# Minibinder variants against an SRPBCC family protein

Target, an SRPBCC family protein: MEFYRIVNLKSSEQDLQHELTLSNLEEFCTEIFNLNTPTETDVQIGGIWGEFTLRRNEIKGGIRFALVECPNALCWTITTGYPPNPDSIIIHLTINRKEKDEVFIEEINEFLDDIEVNLKKFLQQN

Starting binder: NEELEEEIRELMSKLLRFLSIIKEEDYDEEEAFEAFEEAFEYVIESGSEHLLSIFVRFVKIVFSKR

Folding the sequences together gives this model.
Amino acid sequence: MEFYRIVNLKSSEQDLQHELTLSNLEEFCTEIFNLNTPTETDVQIGGIWGEFTLRRNEIKGGIRFALVECPNALCWTITTGYPPNPDSIIIHLTINRKEKDEVFIEEINEFLDDIEVNLKKFLQQN
Amino acid sequence: NEELEEEIRELMSKLLRFLSIIKEEDYDEEEAFEAFEEAFEYVIESGSEHLLSIFVRFVKIVFSKR
């Protein structure tokens, strides 16, 4: 299953990679929180889905975040846009399931809505 | 340290139990209150500012979205 948000804000690969760190996580993603001191690539996080190792990787166009232990292989990317929306930021979340219950789908959508709003605020302030 | 990690795990377990109760459409308000109180009392008895921070952030997420 795949989910998308489009943020109407121009950025660059370099800006996304510089600003979107595990140390800054709670500034742009407020539905999860750090349980320990992050490294550049890993932090323990808590949230409504429980505890996970969050892994951060730089990718072409931006950043990938993954819940390492998640049985649904939940991950999301934050990248620069491409035509028809080249001056945007794309939030793309995937899970390795074809179907999930409505409550879980609603939780994913709330999680993405939170990122969409707070990512825009965070990047506009910097 | 390992003791703090175990305390964090215990607190998260209590908070997730609270969340599991209130997710039900017609949840028992008394059961939900007792679960919430148990997690809160765990934080208070610990005296840990870190556990308090976790508690506050979790509660903020749950109540700001509901």

All structures and binding outcomes described here were predicted computationally, and none was measured in an experiment.

1. The predicted effect of Leu19→Met/Phe58→Tyr on binding was strongly negative. In the starting binder, Leu19 on helix 1 lay against target Ile48, and Phe58 on helix 3 against target Phe33. The variant could not be placed reliably on the target. A hydroxyl added to a nonpolar contact may have been costly, as may the more flexible methionine, but the two mutations were not separated. The starting design remained the incumbent.

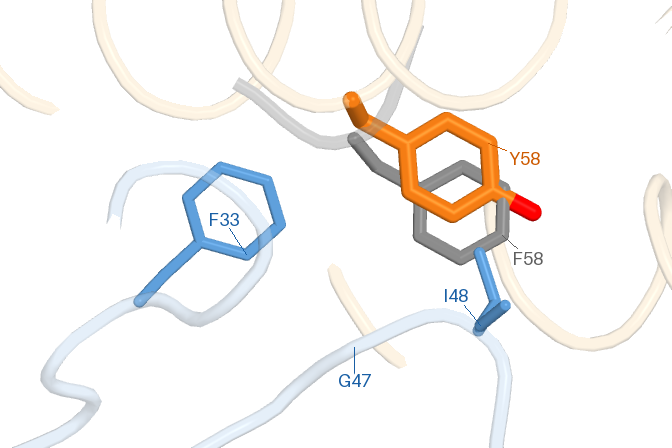
Phe58→Tyr near target Phe33, Gly47 and Ile48, with the old side chain in gray, the new one in orange and target residues in blue. Throughout, dashed lines are the polar contacts of just the one model drawn; only those that persist from model to model count as bonds in the text.

2. Adding Leu16→Arg/Phe58→His to the binder was predicted to make binding far weaker. Leu16 on helix 1 had rested on target Ile48 and Gly50, while binder Phe58 met target Phe33. Both mutations put polar groups into hydrophobic contacts, which plausibly explains why no dependable binding arrangement emerged. Neither was kept.

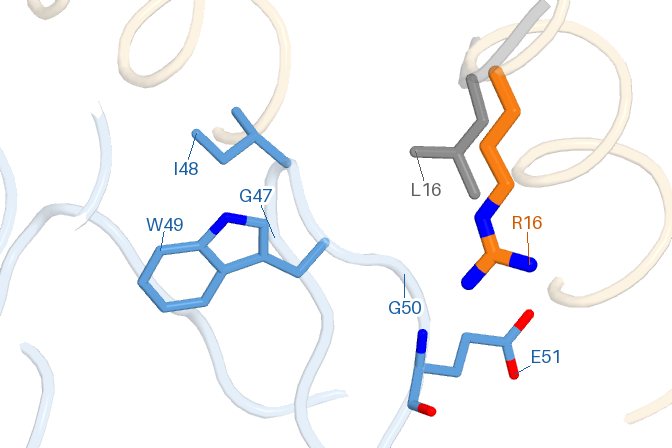
Leu16→Arg, with the variant overlaid on the earlier design's pose, beside target Gly47, Ile48, Trp49, Gly50 and Glu51.

3. The computed affinity of the Arg57→Lys variant came out ahead of the incumbent's. On helix 3, Arg57 had formed a salt bridge with target Glu26, leaned on target Phe33 and hydrogen-bonded to the backbone of target Asn34. Lysine gave up the hydrogen bond, kept the other interactions and also packed against Glu26. Its slimmer end may fit this spot better while supplying the same charge. The variant became the incumbent.

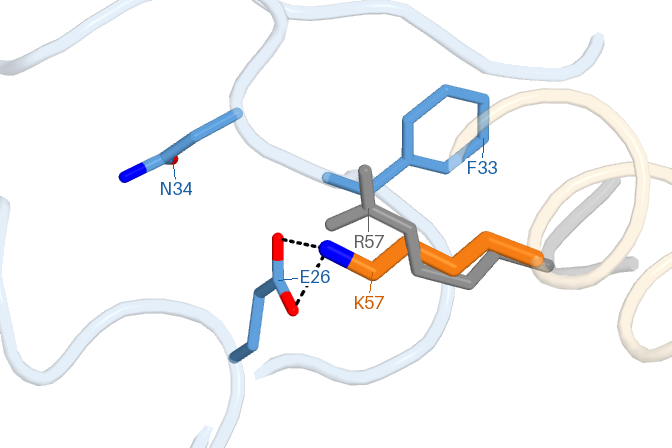
Arg57→Lys with target Glu26, Phe33 and Asn34.

4. Introduced into the binder, Lys65→Arg gave a modelled affinity that was about the same. Lys65, at the end of helix 3, had paired with target Glu31 and Glu110, whereas arginine paired only with Glu110. A positive charge near these acids may matter more than its exact partners. Lys65 stayed.

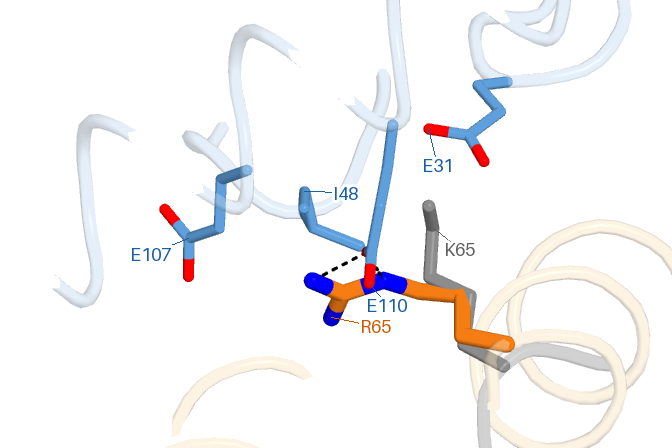
Lys65→Arg with target Glu31, Ile48, Glu107 and Glu110.

5. When Phe58→Ser was introduced into the incumbent, predicted binding was greatly weakened. The mutation removed the helix 3 ring that had met target Phe33, and the binder's position on the target became uncertain. Small, polar serine presumably could not replace that hydrophobic surface. This suggests that altering Phe58 also contributed to the losses in variants 1 and 2, without clearing their other mutations. Phe58 was retained.

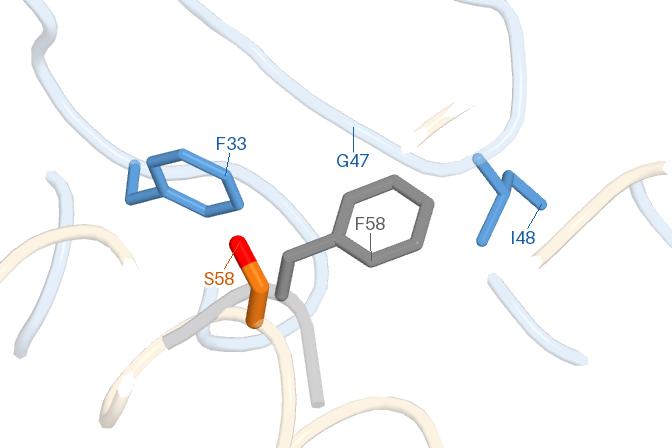
Phe58→Ser with target Phe33, Gly47 and Ile48.

6. The computed effect of Lys23→Arg on binding was neutral. Lys23 on helix 1 had made a salt bridge with target Glu107. Arginine preserved it and added a hydrogen bond to the backbone of target Ile48. The extra bond brought no evident benefit, perhaps because it only replaced bonds to water. The incumbent was unchanged.

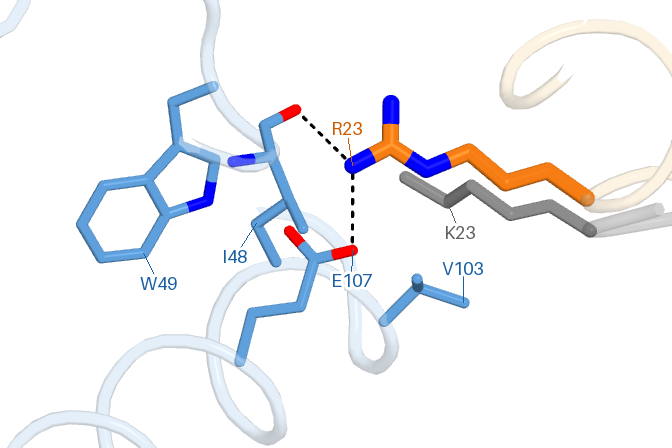
Lys23→Arg with target Ile48, Trp49, Val103 and Glu107.

7. Adding Arg9→His/Ser64→Arg was predicted to make binding tighter. On helix 1, Arg9 had only grazed target Glu51, and histidine now hydrogen-bonded to it. On helix 3, Ser64 had lacked a consistent partner, while the longer arginine reached target Thr30, hydrogen-bonding to its backbone and side chain, and formed a salt bridge with target Glu31. Either position, or both, could account for the gain. Both mutations entered the incumbent.

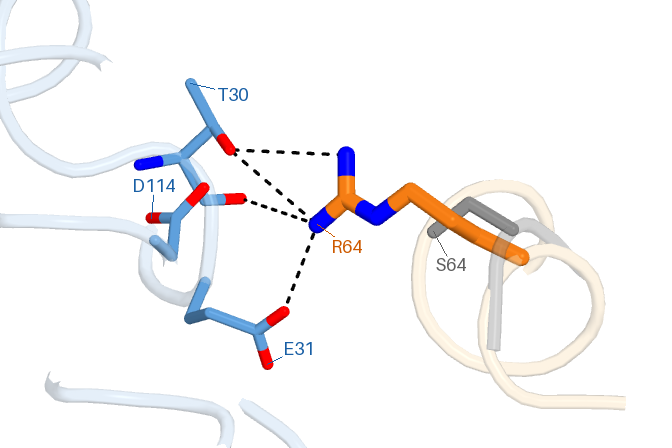
Ser64→Arg with target Thr30, Glu31 and Asp114.

8. Set against the incumbent, the His9→Arg/Arg64→Lys variant came out behind in predicted affinity. Restoring arginine at binder position 9 reduced the hydrogen bond with target Glu51 to a glancing contact. Binder Lys64 still hydrogen-bonded to target Thr30, but lost the bond to its backbone and switched its salt bridge from target Glu31 to Asp114. The lost hydrogen bonds are a likely cause, though their shares could not be told apart. His9 and Arg64 stayed.

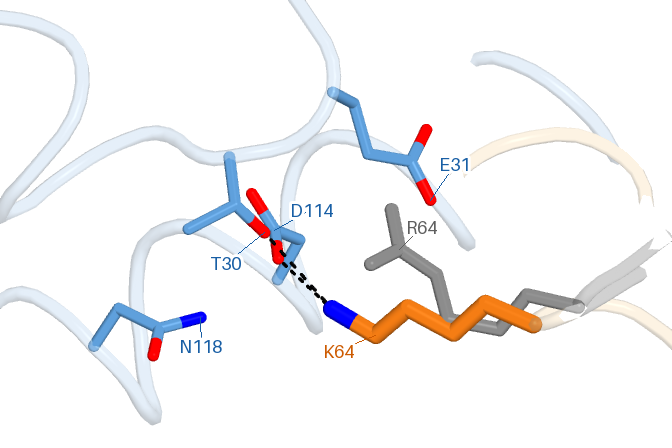
Arg64→Lys with target Thr30, Glu31, Asp114 and Asn118.

9. Introduced into the binder, Leu19→Trp gave an improved modelled affinity. Both side chains at this helix 1 position lay against target Ile48, and the broad indole ring probably covered it more fully. The gain came even though two salt bridges disappeared, binder Lys23 with target Glu107 and binder Arg64 with target Glu31, so neither seemed essential. Trp19 was carried forward.

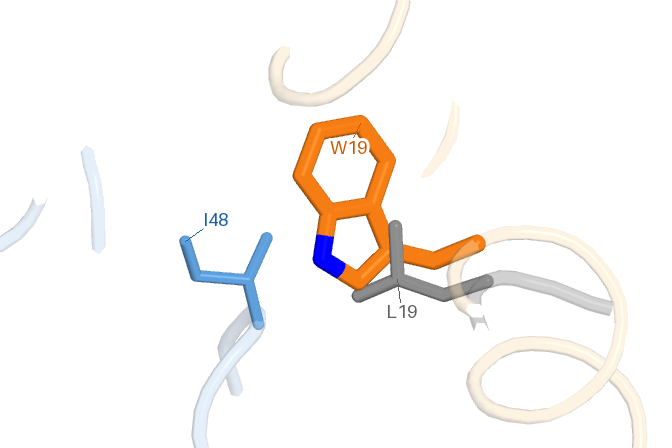
Leu19→Trp with target Ile48.

10. When Leu16→Phe/Arg64→Tyr was introduced into the incumbent, computed binding was sharply weakened. Binder Phe16 kept leucine's contacts with target Ile48 and Gly50 and also reached Trp49. Binder Tyr64 lost arginine's hydrogen bonds to target Thr30 and found no lasting partner. That loss may explain the drop, but the bulkier ring at position 16 could also have crowded the target's loop. Both mutations were dropped.

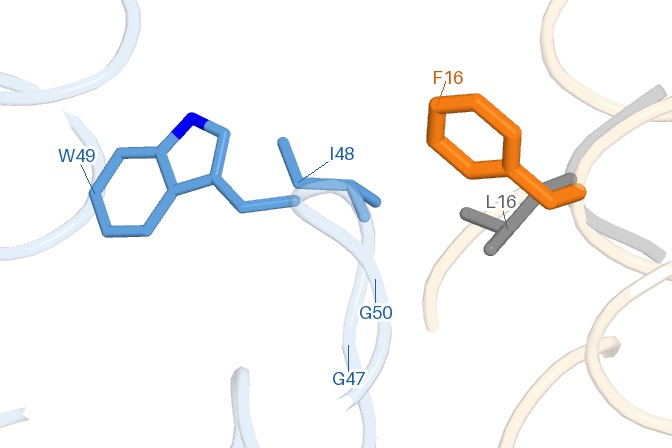
Leu16→Phe with target Gly47, Ile48, Trp49 and Gly50.

11. The predicted effect of Ile61→Gln on binding was negative. Ile61 on helix 3 had sat against target Glu31 and Phe33. Glutamine stayed against Glu31 and hydrogen-bonded to its backbone, but no longer met Phe33, and binder Ile54 also lost contact with that ring. The new polar bond apparently did not repay the lost hydrophobic packing. Ile61 was retained.

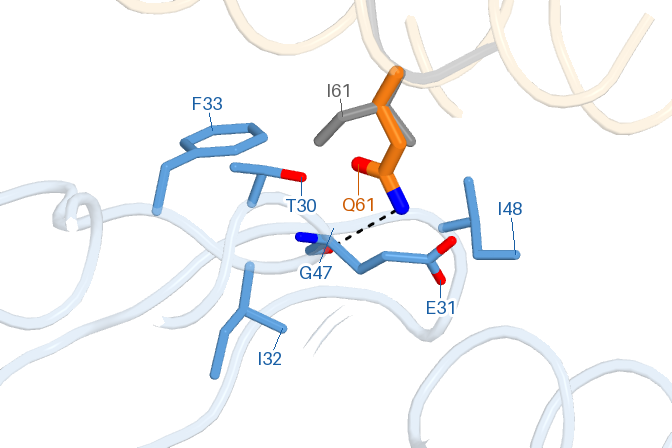
Ile61→Gln with target Thr30, Glu31, Ile32, Phe33, Gly47 and Ile48.

12. Adding Ile8→Val/Val56→Glu made essentially no difference to predicted binding. The shorter valine on helix 1 still reached target Leu35, as isoleucine had, and binder His9 gained packing against target Glu51. Position 56 on helix 3 had no persistent contact with the target before or after, which probably explains why a charge was tolerated there. The incumbent stood.

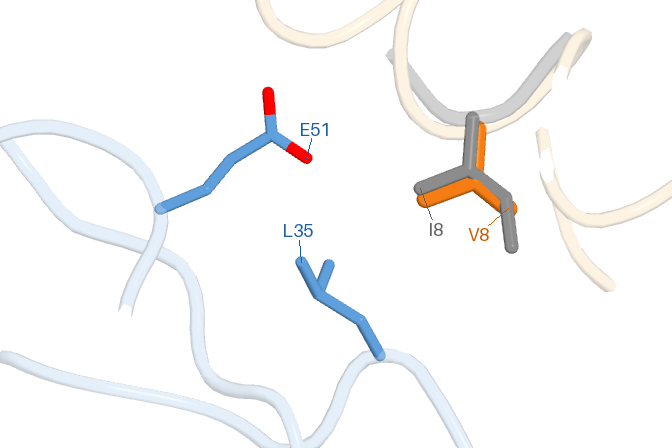
Ile8→Val with target Leu35 and Glu51.

13. The modelled affinity of the His50→Leu variant came out even with the incumbent's. His50 on helix 3 had hydrogen-bonded to the backbone of target Leu35. A leucine side chain cannot make that bond, and it only brushed Leu35, so the bond seemed to contribute little. The mutation was not adopted.

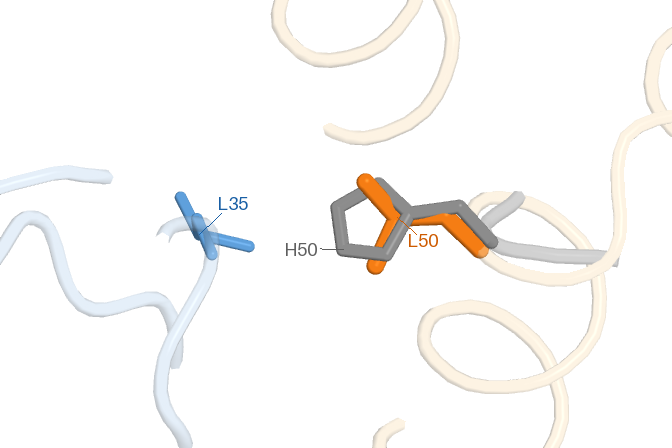
His50→Leu with target Leu35.

14. Introduced into the binder, Met12→Leu compromised the predicted affinity. From helix 1, Met12 had touched target Phe33, Leu35, Gly46 and Glu51, spanning two stretches of the target chain. Leucine kept these contacts except the one with Gly46. Since both side chains are hydrophobic, the difference probably lay in methionine's longer, unbranched shape. Met12 stayed.

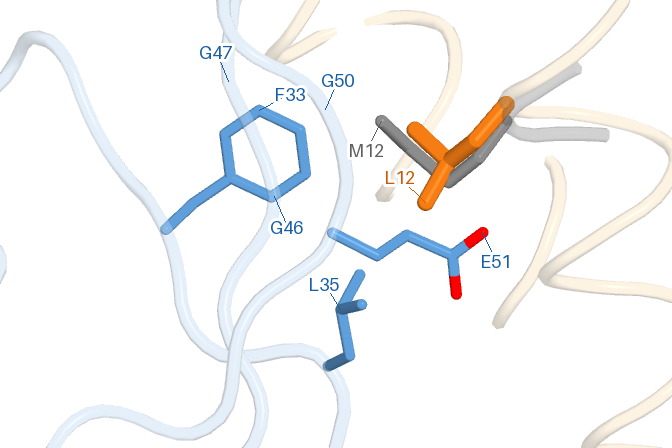
Met12→Leu with target Phe33, Leu35, Gly46, Gly47, Gly50 and Glu51.

15. When His50→Tyr was introduced into the incumbent, computed binding was left essentially unchanged. Tyrosine reproduced histidine's hydrogen bond to the backbone of target Leu35 and also rested against that residue. Together with variant 13, this suggests that binder position 50 was tolerant, since neither removing nor adding contact mattered much. His50 was retained.

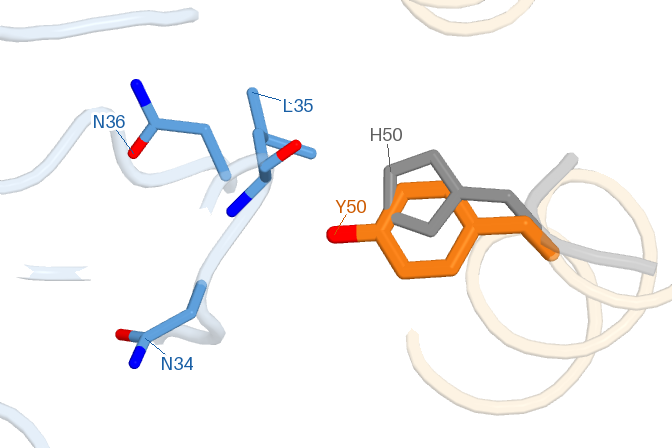
His50→Tyr with target Asn34, Leu35 and Asn36.

16. Adding Ile8→Met/Lys65→Leu was predicted to make binding weaker. Binder Met8 lay against target Leu35 as isoleucine had. Binder Leu65 kept lysine's contact with target Ile48 but, being uncharged, lost the salt bridges to target Glu31 and Glu110. Binder Phe58 also parted from target Gly47, and binder Arg64 lost its bond to the backbone of target Thr30. The missing charge is a plausible cause, consistent with the tolerance of arginine in variant 4, although Met8 could have contributed. Neither mutation was kept.

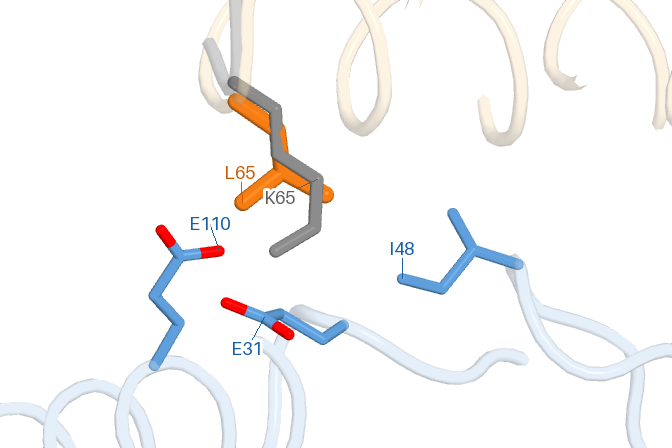
Lys65→Leu with target Glu31, Ile48 and Glu110.

The best design overall was variant 9, which carried Arg9→His/Leu19→Trp/Arg57→Lys/Ser64→Arg. It was predicted to bind far better than the starting design, and its interface was modelled with confidence.

Final binder: NEELEEEIHELMSKLLRFWSIIKEEDYDEEEAFEAFEEAFEYVIESGSEHLLSIFVKFVKIVFRKR

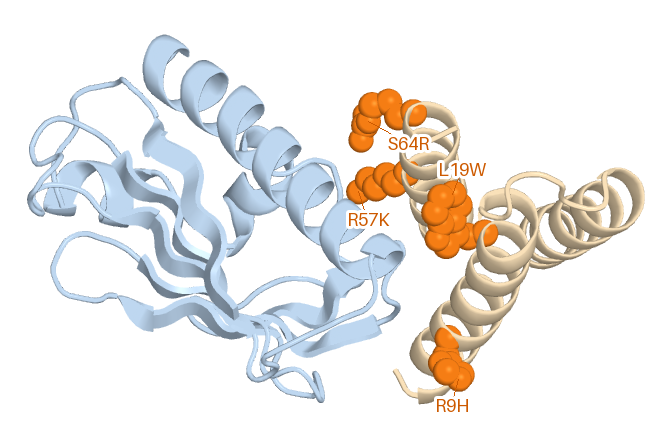
The whole final complex, with the target in pale blue, the binder in pale orange and the side chains that differ from the start as orange spheres.

The predictions favored a hydrophobic center, built from binder helices 1 and 3, over target Phe33, Leu35 and the Gly46 to Gly50 stretch. On helix 3, this meant phenylalanine at 58 and isoleucine at 61 against target Phe33, alongside Ile54, which was never varied. On helix 1, it meant a long, flexible methionine at 12, leucine at 16 and a broad tryptophan at 19 over target Ile48. Leu16 was replaced only in double mutants, so its case is less certain.

Around that center, the predictions favored positive side chains facing the target's acidic and polar groups: lysine at 57 beside target Glu26, arginine at 64 reaching target Thr30, and lysine or arginine at 65 near target Glu110. Binder His9, bonded to target Glu51, was favored jointly with Arg64. Binder positions 8, 23, 50 and 56 each accepted at least one substitution with little predicted change.

The changes to avoid, by these predictions, were polar side chains at binder positions 58 and 61 and a shorter, branched one at 12. Less certainly, they included charge or extra bulk at 16 and loss of positive charge at 64 or 65. An added hydrogen bond did not by itself ensure better predicted binding, and packing around target Phe33 was favored over a bond gained at its expense.